# Mutating a minibinder against bacterial beta-hydroxyacyl-ACP dehydratase

Target, beta-hydroxyacyl-ACP dehydratase: MLTPQEVLDLIPQQRPFRFIDRLVELGESAAVGEYTFRVDETFYEGHFPDNPVTPGVILVEAMCQTGLVALGIHLLGLELPREEVAKTITLFTDAEVEFARVVLPESTVRITAEKIFWRRRKLKSKVRLTLADGTYVAGGTVSGMGVPREQS

Starting binder: DEDEDLRFSMRMSFEGKKYSLEGEDNSVEVRSDDGRKIELRLPVSAFTNEERLLLWLALAREFSEEFGLVI

Folding the sequences together gives this model.
Amino acid sequence: MLTPQEVLDLIPQQRPFRFIDRLVELGESAAVGEYTFRVDETFYEGHFPDNPVTPGVILVEAMCQTGLVALGIHLLGLELPREEVAKTITLFTDAEVEFARVVLPESTVRITAEKIFWRRRKLKSKVRLTLADGTYVAGGTVSGMGVPREQS
Amino acid sequence: DEDEDLRFSMRMSFEGKKYSLEGEDNSVEVRSDDGRKIELRLPVSAFTNEERLLLWLALAREFSEEFGLVI
Repeated sequence: MLTPQEVLDLIPQQRPFRFIDRLVELGESAAVGEYTFRVDETFYEGHFPDNPVTPGVILVEAMCQTGLVALGIHLLGLELPREEVAKTITLFTDAEVEFARVVLPESTVRITAEKIFWRRRKLKSKVRLTLADGTYVAGGTVSGMGVPREQS
Repeated sequence: DEDEDLRFSMRMSFEGKKYSLEGEDNSVEVRSDDGRKIELRLPVSAFTNEERLLLWLALAREFSEEFGLVI
């Protein structure tokens, strides 16, 4: 069984495309991650000049990195050795998400994910994203599948 | 050889407005619930994190410019 730190180490996303700082909780049916948006995130220069707002699609990505990538690595690690888990990447396949609030630079968000469906390499999760004080920001469902990482 | 499908589907809503995206191969179709639609031709490979980030940033720009979405 992979530890939370081992799961974090296996997450393939790196800055500037990494939107998880830590795993607060990780188990067979749930994951909780946290991320603090920085003032120097690449997307704030264009979204929007003089009025930085985190794009909604980046919030979806953050929810996926906890609810599909981290949770998926954990679930694969229950069935496969670490070396085989490391050869797997997550393909995003589906999302249905509502947004209630914007997220500004320097905000800390918490992503709570609950497994709806896990069958071999397909994962569907119910996800919520809140501010540090618990204020609801966004939520819905995300789906993905693990596929072998191909190297040329 | 088996194709690796670059397919994804997304539905988003904000402030009562709804948007749907359908991505396949090198194109993404975006529709709003008021009937407007656009098609993006992107050399999209959803296999790497860098390519997905570029896709998301392109979509954020199109949502703002074409549909007036502020998030």

Structures and outcomes here are computed, not measured: every effect on binding reflects how a prediction model rates the interface.

## D1S, R11K and L53A

Q: What do these mutations do to the starting binder?

A: Together they are predicted to stabilize the complex. On the binder's first strand, K11 keeps arginine's backbone hydrogen bonds to target A95 and V97 but loses its salt bridge to E96. In the binder's helix, A53 still meets target F17, while position 1 makes no lasting contact either way. The contacts don't explain the gain. This mutant becomes the incumbent, the design to beat.

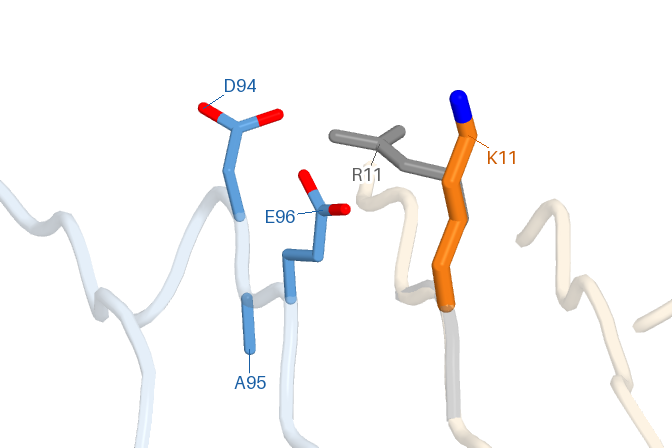
R11K beside target D94, A95 and E96, with the old side chain gray, the new one orange and target residues blue. Only one of the repeated predictions is pictured each time, with dashes for its possible hydrogen bonds; only those that persist from model to model count as bonds in the text.

## F14Y and I71T

Q: What happens when two nonpolar side chains give way to hydroxyl-bearing ones?

A: Predicted affinity falls sharply, and the model cannot place the mutant reliably. The binder's strand residue F14 and terminal I71 both lay against target F99, with I71 also reaching G56 and V102. Polar groups may suit this greasy patch poorly.

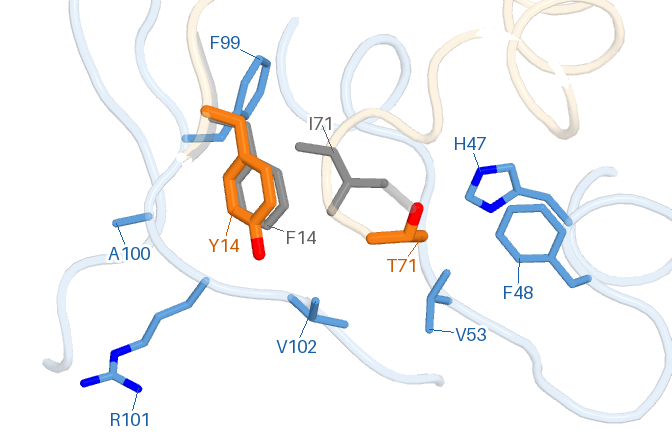
F14Y and I71T near target H47, F99 and V102.

## S20E and R52K

Q: How does a lysine in the helix fare alongside a glutamate in the second strand?

A: The predicted effect is negative. Binder K52 preserves the salt bridge to target E61, and position 20 stays off the interface. Charge alone may not replace arginine's broad hydrogen-bonding tip, though S20E could also be responsible.

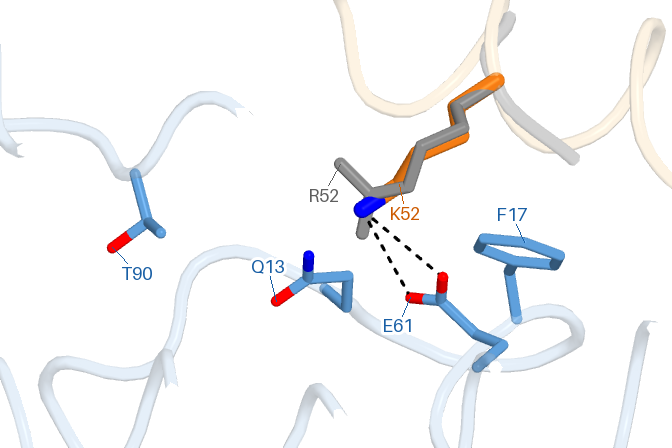
R52K among target Q13, F17, E61 and T90.

## E15F, N49V and I71Q

Q: What comes of changing the polarity of these loop positions?

A: The set is predicted to destabilize the complex severely, and no dependable binding mode emerges. Binder E15 only grazed target F99, but N49 hydrogen-bonded to target Q13, which a valine side chain cannot do. Glutamine also puts a polar group where I71 met target F99 and V102. Either change could matter.

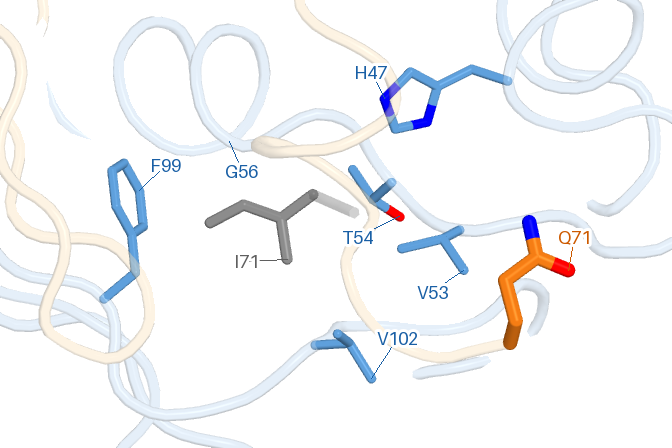
I71Q overlaid on the incumbent's pose, near target G56, F99 and V102.

## S9V, N49E and L57F

Q: How does an acid at 49 do with larger nonpolar residues at 9 and 57?

A: Predicted affinity falls. Binder E49 trades the hydrogen bond to target Q13 for a salt bridge to R149. V9 keeps the strand's backbone bonds, and helix residue F57 touches target F43 and I58 where leucine touched F17 and F43. No single culprit stands out.

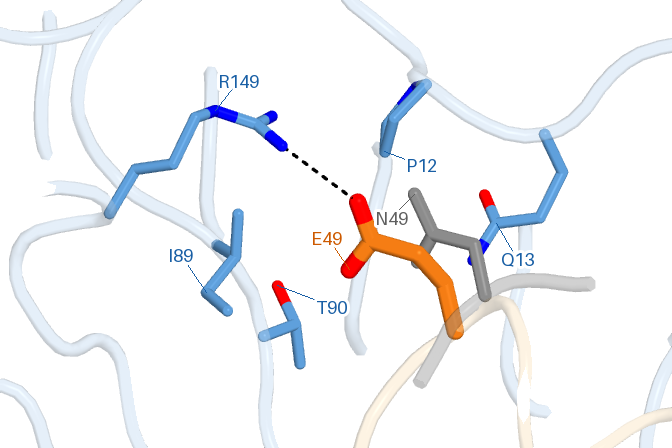
N49E with target P12, Q13, I89 and R149.

## R7E and R52W

Q: What follows from replacing these binder arginines?

A: The pair is predicted to destabilize the complex. Loop position 7 skims target F92 and T93 before and after. W52 gives up the salt bridge to target E61 for glancing contact with F17 and F92, which seems the likelier cost.

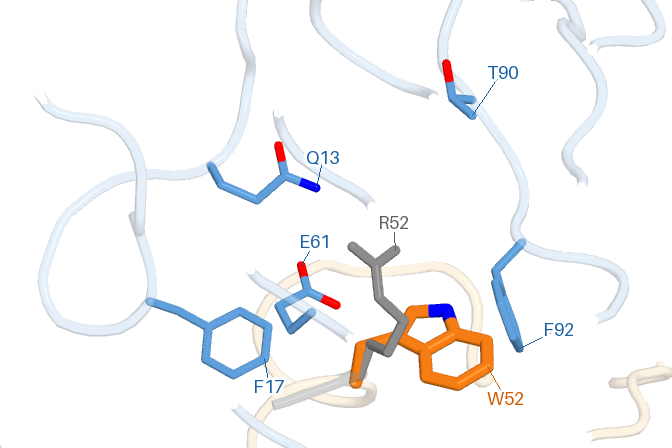
R52W near target F17, E61 and F92.

## F8T and R52L

Q: What about threonine in the strand and leucine in the helix?

A: The predicted effect is strongly negative, and the mutant's position becomes uncertain. Threonine removes the binder ring that rested on target F92 and T93, and leucine cannot pair with target E61. Both losses plausibly contribute.

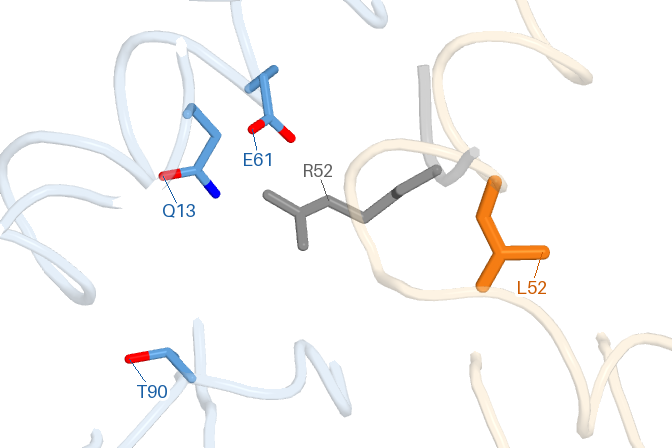
R52L beside target Q13, E61 and T90.

## E4D and A53E

Q: How does the binder respond to these acidic substitutions?

A: Predicted affinity is essentially unchanged, so the incumbent stays. Binder position 4 remains clear of the target. E53 contacts target F17, as leucine and alanine did, suggesting a tolerant spot where the charge can stay in solvent.

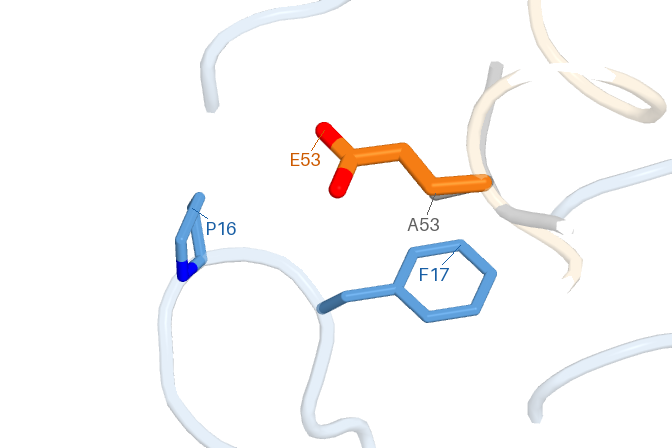
A53E next to target P16 and F17.

## K11R, E15D and E50Y

Q: What happens when arginine returns to 11, along with two loop mutations?

A: Predicted affinity drops steeply. Binder R11 restores the salt bridge to target E96, D15 brushes target F99 as glutamate did, and position 50 has no stable contact either way. These contacts leave the drop unexplained.

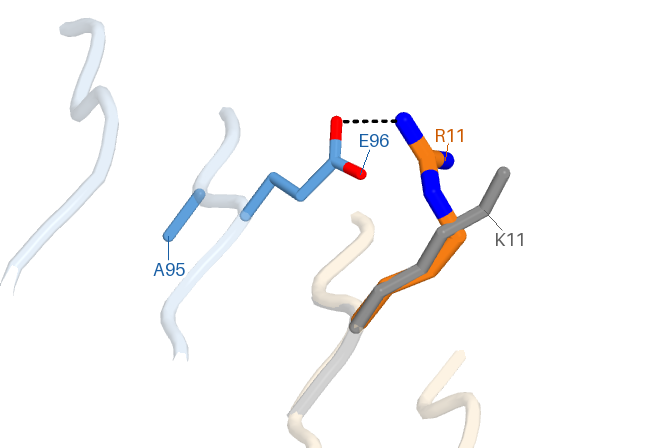
K11R beside target A95 and E96.

## L6Y and N49D

Q: What do tyrosine and aspartate do in these loops?

A: Predicted affinity rises. Where leucine had no lasting contact, binder Y6 lies against target L91 and F92 and hydrogen-bonds to the F92 backbone. D49 keeps asparagine's contacts with target P12 and Q13, reaches I89, and hydrogen-bonds to the T90 backbone.

Binder F47 and R52 also gain hydrogen bonds, to the backbones of target F92 and T90 respectively. The pair seems to fasten both loops to this target strand, and both mutations enter the incumbent.

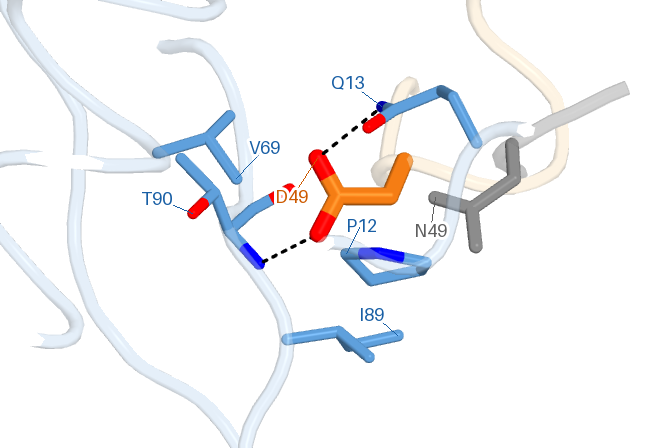
N49D with target P12, Q13, I89 and T90.

## M10F and E15I

Q: How do phenylalanine in the strand and isoleucine just beyond it fare?

A: They are predicted to destabilize the complex greatly, leaving no trustworthy pose. Binder M10 nestled against target V60 and A95, where a rigid ring may not fit as flexible methionine does. E15 was peripheral, but its replacement cannot be ruled out.

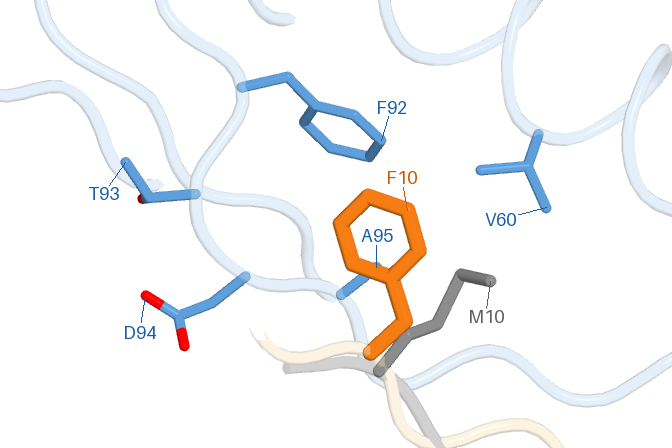
M10F among target V60, F92 and A95.

## F47I, A60F and S64W

Q: What does a smaller loop residue do alongside two aromatics in the helix?

A: The predicted effect is heavily negative. Binder I47 loses the backbone bond to target F92. F60 presses on target H47, P55 and V57, which alanine only skimmed, while W64 leaves target F48 and just grazes H47. Binder D49 also loosens from target Q13, so the added bulk may shift the helix.

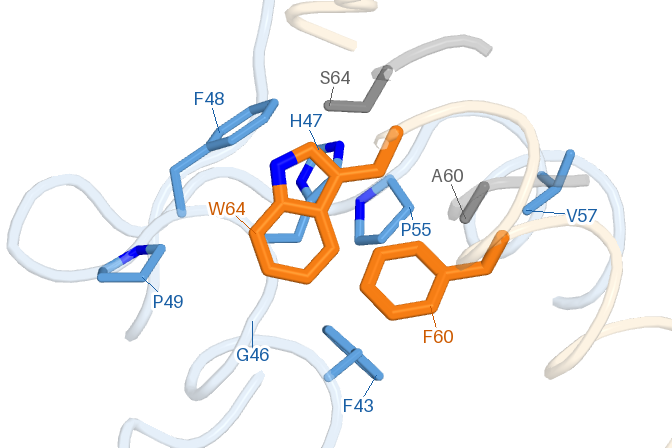
A60F and S64W near target H47, F48, P55 and V57.

## A46L and L69K

Q: What happens with these mutations on the fringe of the interface?

A: Predicted affinity falls a long way. Binder position 46 stays off the target, and position 69 still just brushes target F48. Elsewhere, binder F47, T48 and D49 lose contacts with target F92, I89 and Q13 respectively, hinting at an indirect disturbance of their loop.

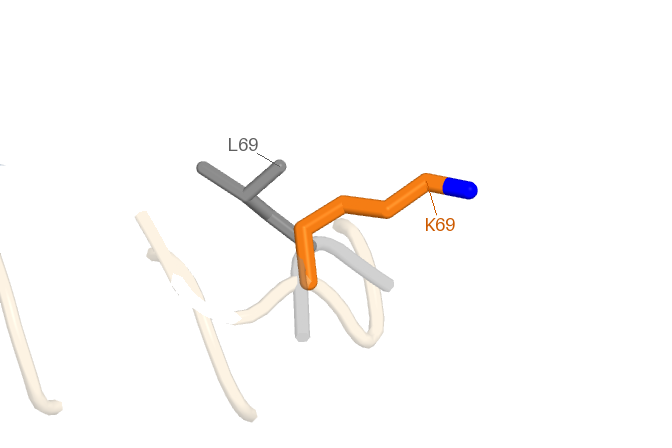
L69K, with no target residue near enough to draw.

## S13Y and A60P

Q: How does a strand tyrosine combine with a helix proline?

A: The combination is predicted to destabilize the complex substantially. Binder Y13 keeps its backbone pairing and adds contacts with target E96 and E98. P60 sits closer to target H47, P55 and V57, but proline lacks the amide hydrogen that a helix needs. Distortion is plausible, as the binder's 47–49 loop also sheds contacts.

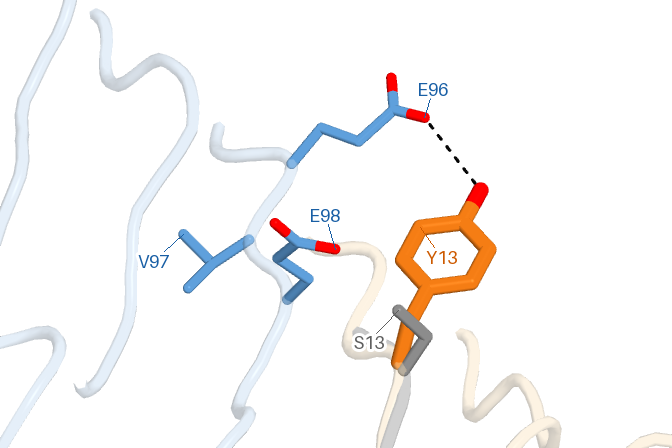
S13Y alongside target E96, V97 and E98.

## E15R and A46V

Q: What do a charge reversal and a valine do in these loops?

A: The predicted effect is about neutral, and neither is kept. Binder R15 grazes target F99 as glutamate did, and V46 makes faint contact with target L91. Both appear peripheral, although other mutants involving these positions fared worse.

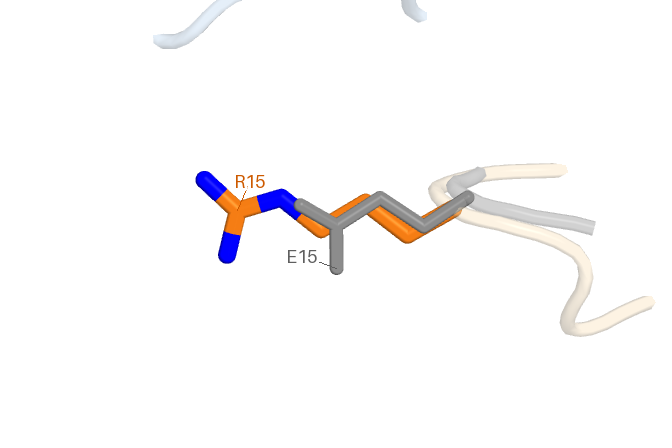
E15R, with no target residue within drawing range.

## A46P, R52M and I71P

Q: What follows from two loop prolines and a methionine at 52?

A: The predicted effect is negative. Binder M52 loses arginine's salt bridge to target E61 and hydrogen bond to the T90 backbone. P71 gains a backbone bond to target G56 but leaves V102, and P46 stays off the target. Position 52 is a reasonable suspect, since every mutant replacing its arginine has lost ground.

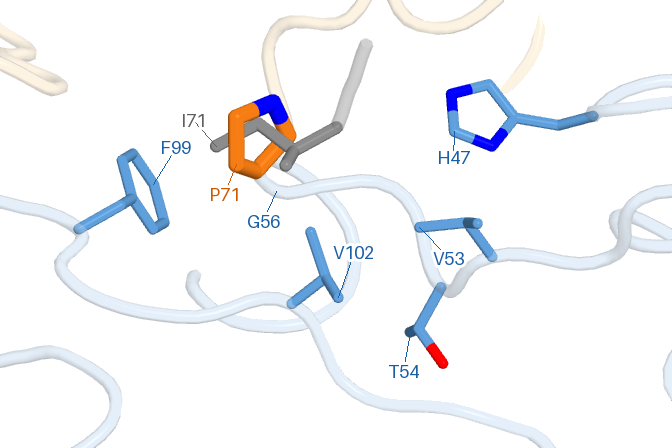
I71P near target G56, F99 and V102.

## E50Y and W56M

Q: How does the binder fare with tyrosine at 50 and methionine at 56?

A: Predicted affinity falls. Binder E50, which in this incumbent forms a salt bridge with target R149, becomes a tyrosine without a stable partner. Helix residue W56 contacted target V57 and F92 and hydrogen-bonded to E61, whereas methionine touches only F17 and V57. Tryptophan's large ring and NH group probably suit this mixed surface better.

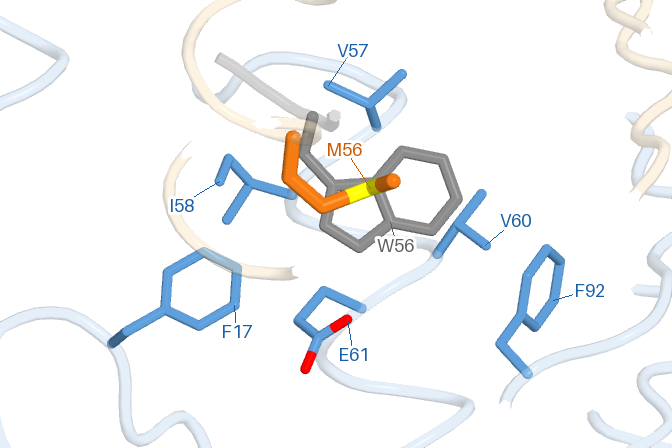
W56M among target F17, V57, E61 and F92.

## S13R, F14A and F63M

Q: What happens when an arginine arrives and two phenylalanines go?

A: Predicted affinity holds roughly level, and the incumbent remains. Binder R13 adds a salt bridge to target E98, A14 still touches target F99, and helix residue M63 loses phenylalanine's contact with target V57. Gains and losses may cancel.

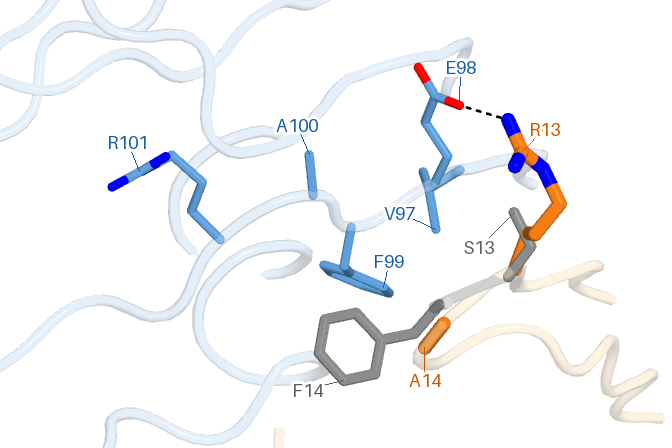
S13R and F14A beside target V97, E98 and F99.

## E2I and S9T

Q: What do these beta-branched residues do near the binder's N-terminus?

A: They are predicted to stabilize the complex. Glutamate at 2 had no lasting contact, but I2 settles against nonpolar target L91 and V147. Binder T9 keeps serine's backbone bonds to target T93 and A95. Threonine favors strands, but so does the valine of an earlier, lower-ranked mutant, so the new hydrophobic contact is the more tempting explanation. Both mutations are kept.

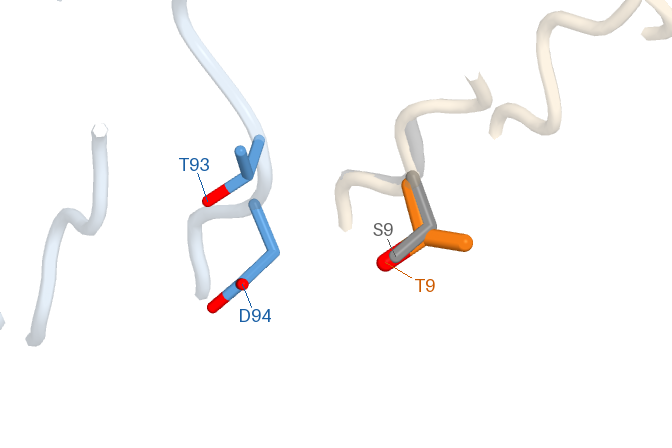
S9T next to target T93 and D94.

## The resulting design

This last mutant is the best overall, with a confidently modelled interface and a predicted affinity far above the start. It carries D1S, E2I, L6Y, S9T, R11K, N49D and L53A.

Final binder: SIDEDYRFTMKMSFEGKKYSLEGEDNSVEVRSDDGRKIELRLPVSAFTDEERALLWLALAREFSEEFGLVI

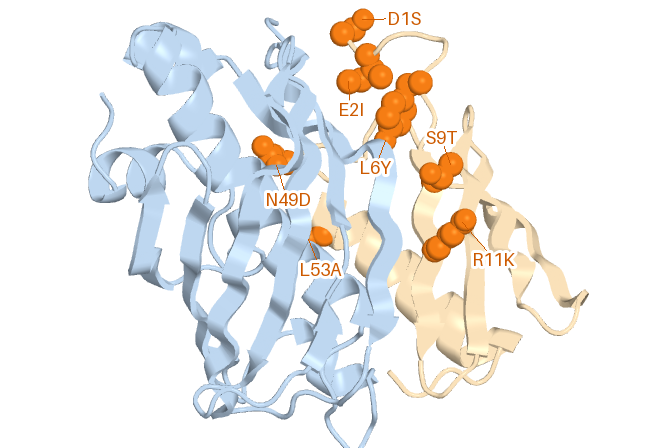
The final complex, with the target pale blue, the binder pale orange and side chains that differ from the start as orange spheres.

## What this target wants

The predictions favor a binder strand, positions 9 to 13, paired backbone to backbone with target T93, A95, V97 and F99. Nonpolar side chains surround it: binder F8 on target F92, flexible M10 on V60 and A95, and M12 and I71 on F99. A hydrophobic residue at binder position 2 and tyrosine at 6 extend the cover to target L91.

In the binder's loop and helix, the predictions favor short, polar D49 bonding to target Q13 and T90, with R52 and W56 both engaging target E61. Binder position 53 appears tolerant, and alanine at 60 suits the close approach to target P55.

Every mutant mixed several mutations, so the cautions are inferences. The predictions disfavor replacing binder R52 or W56, shrinking F8, putting a ring at 10, making 71 polar, or placing bulk or proline at 60. An added salt bridge is not enough by itself to ensure higher predicted affinity.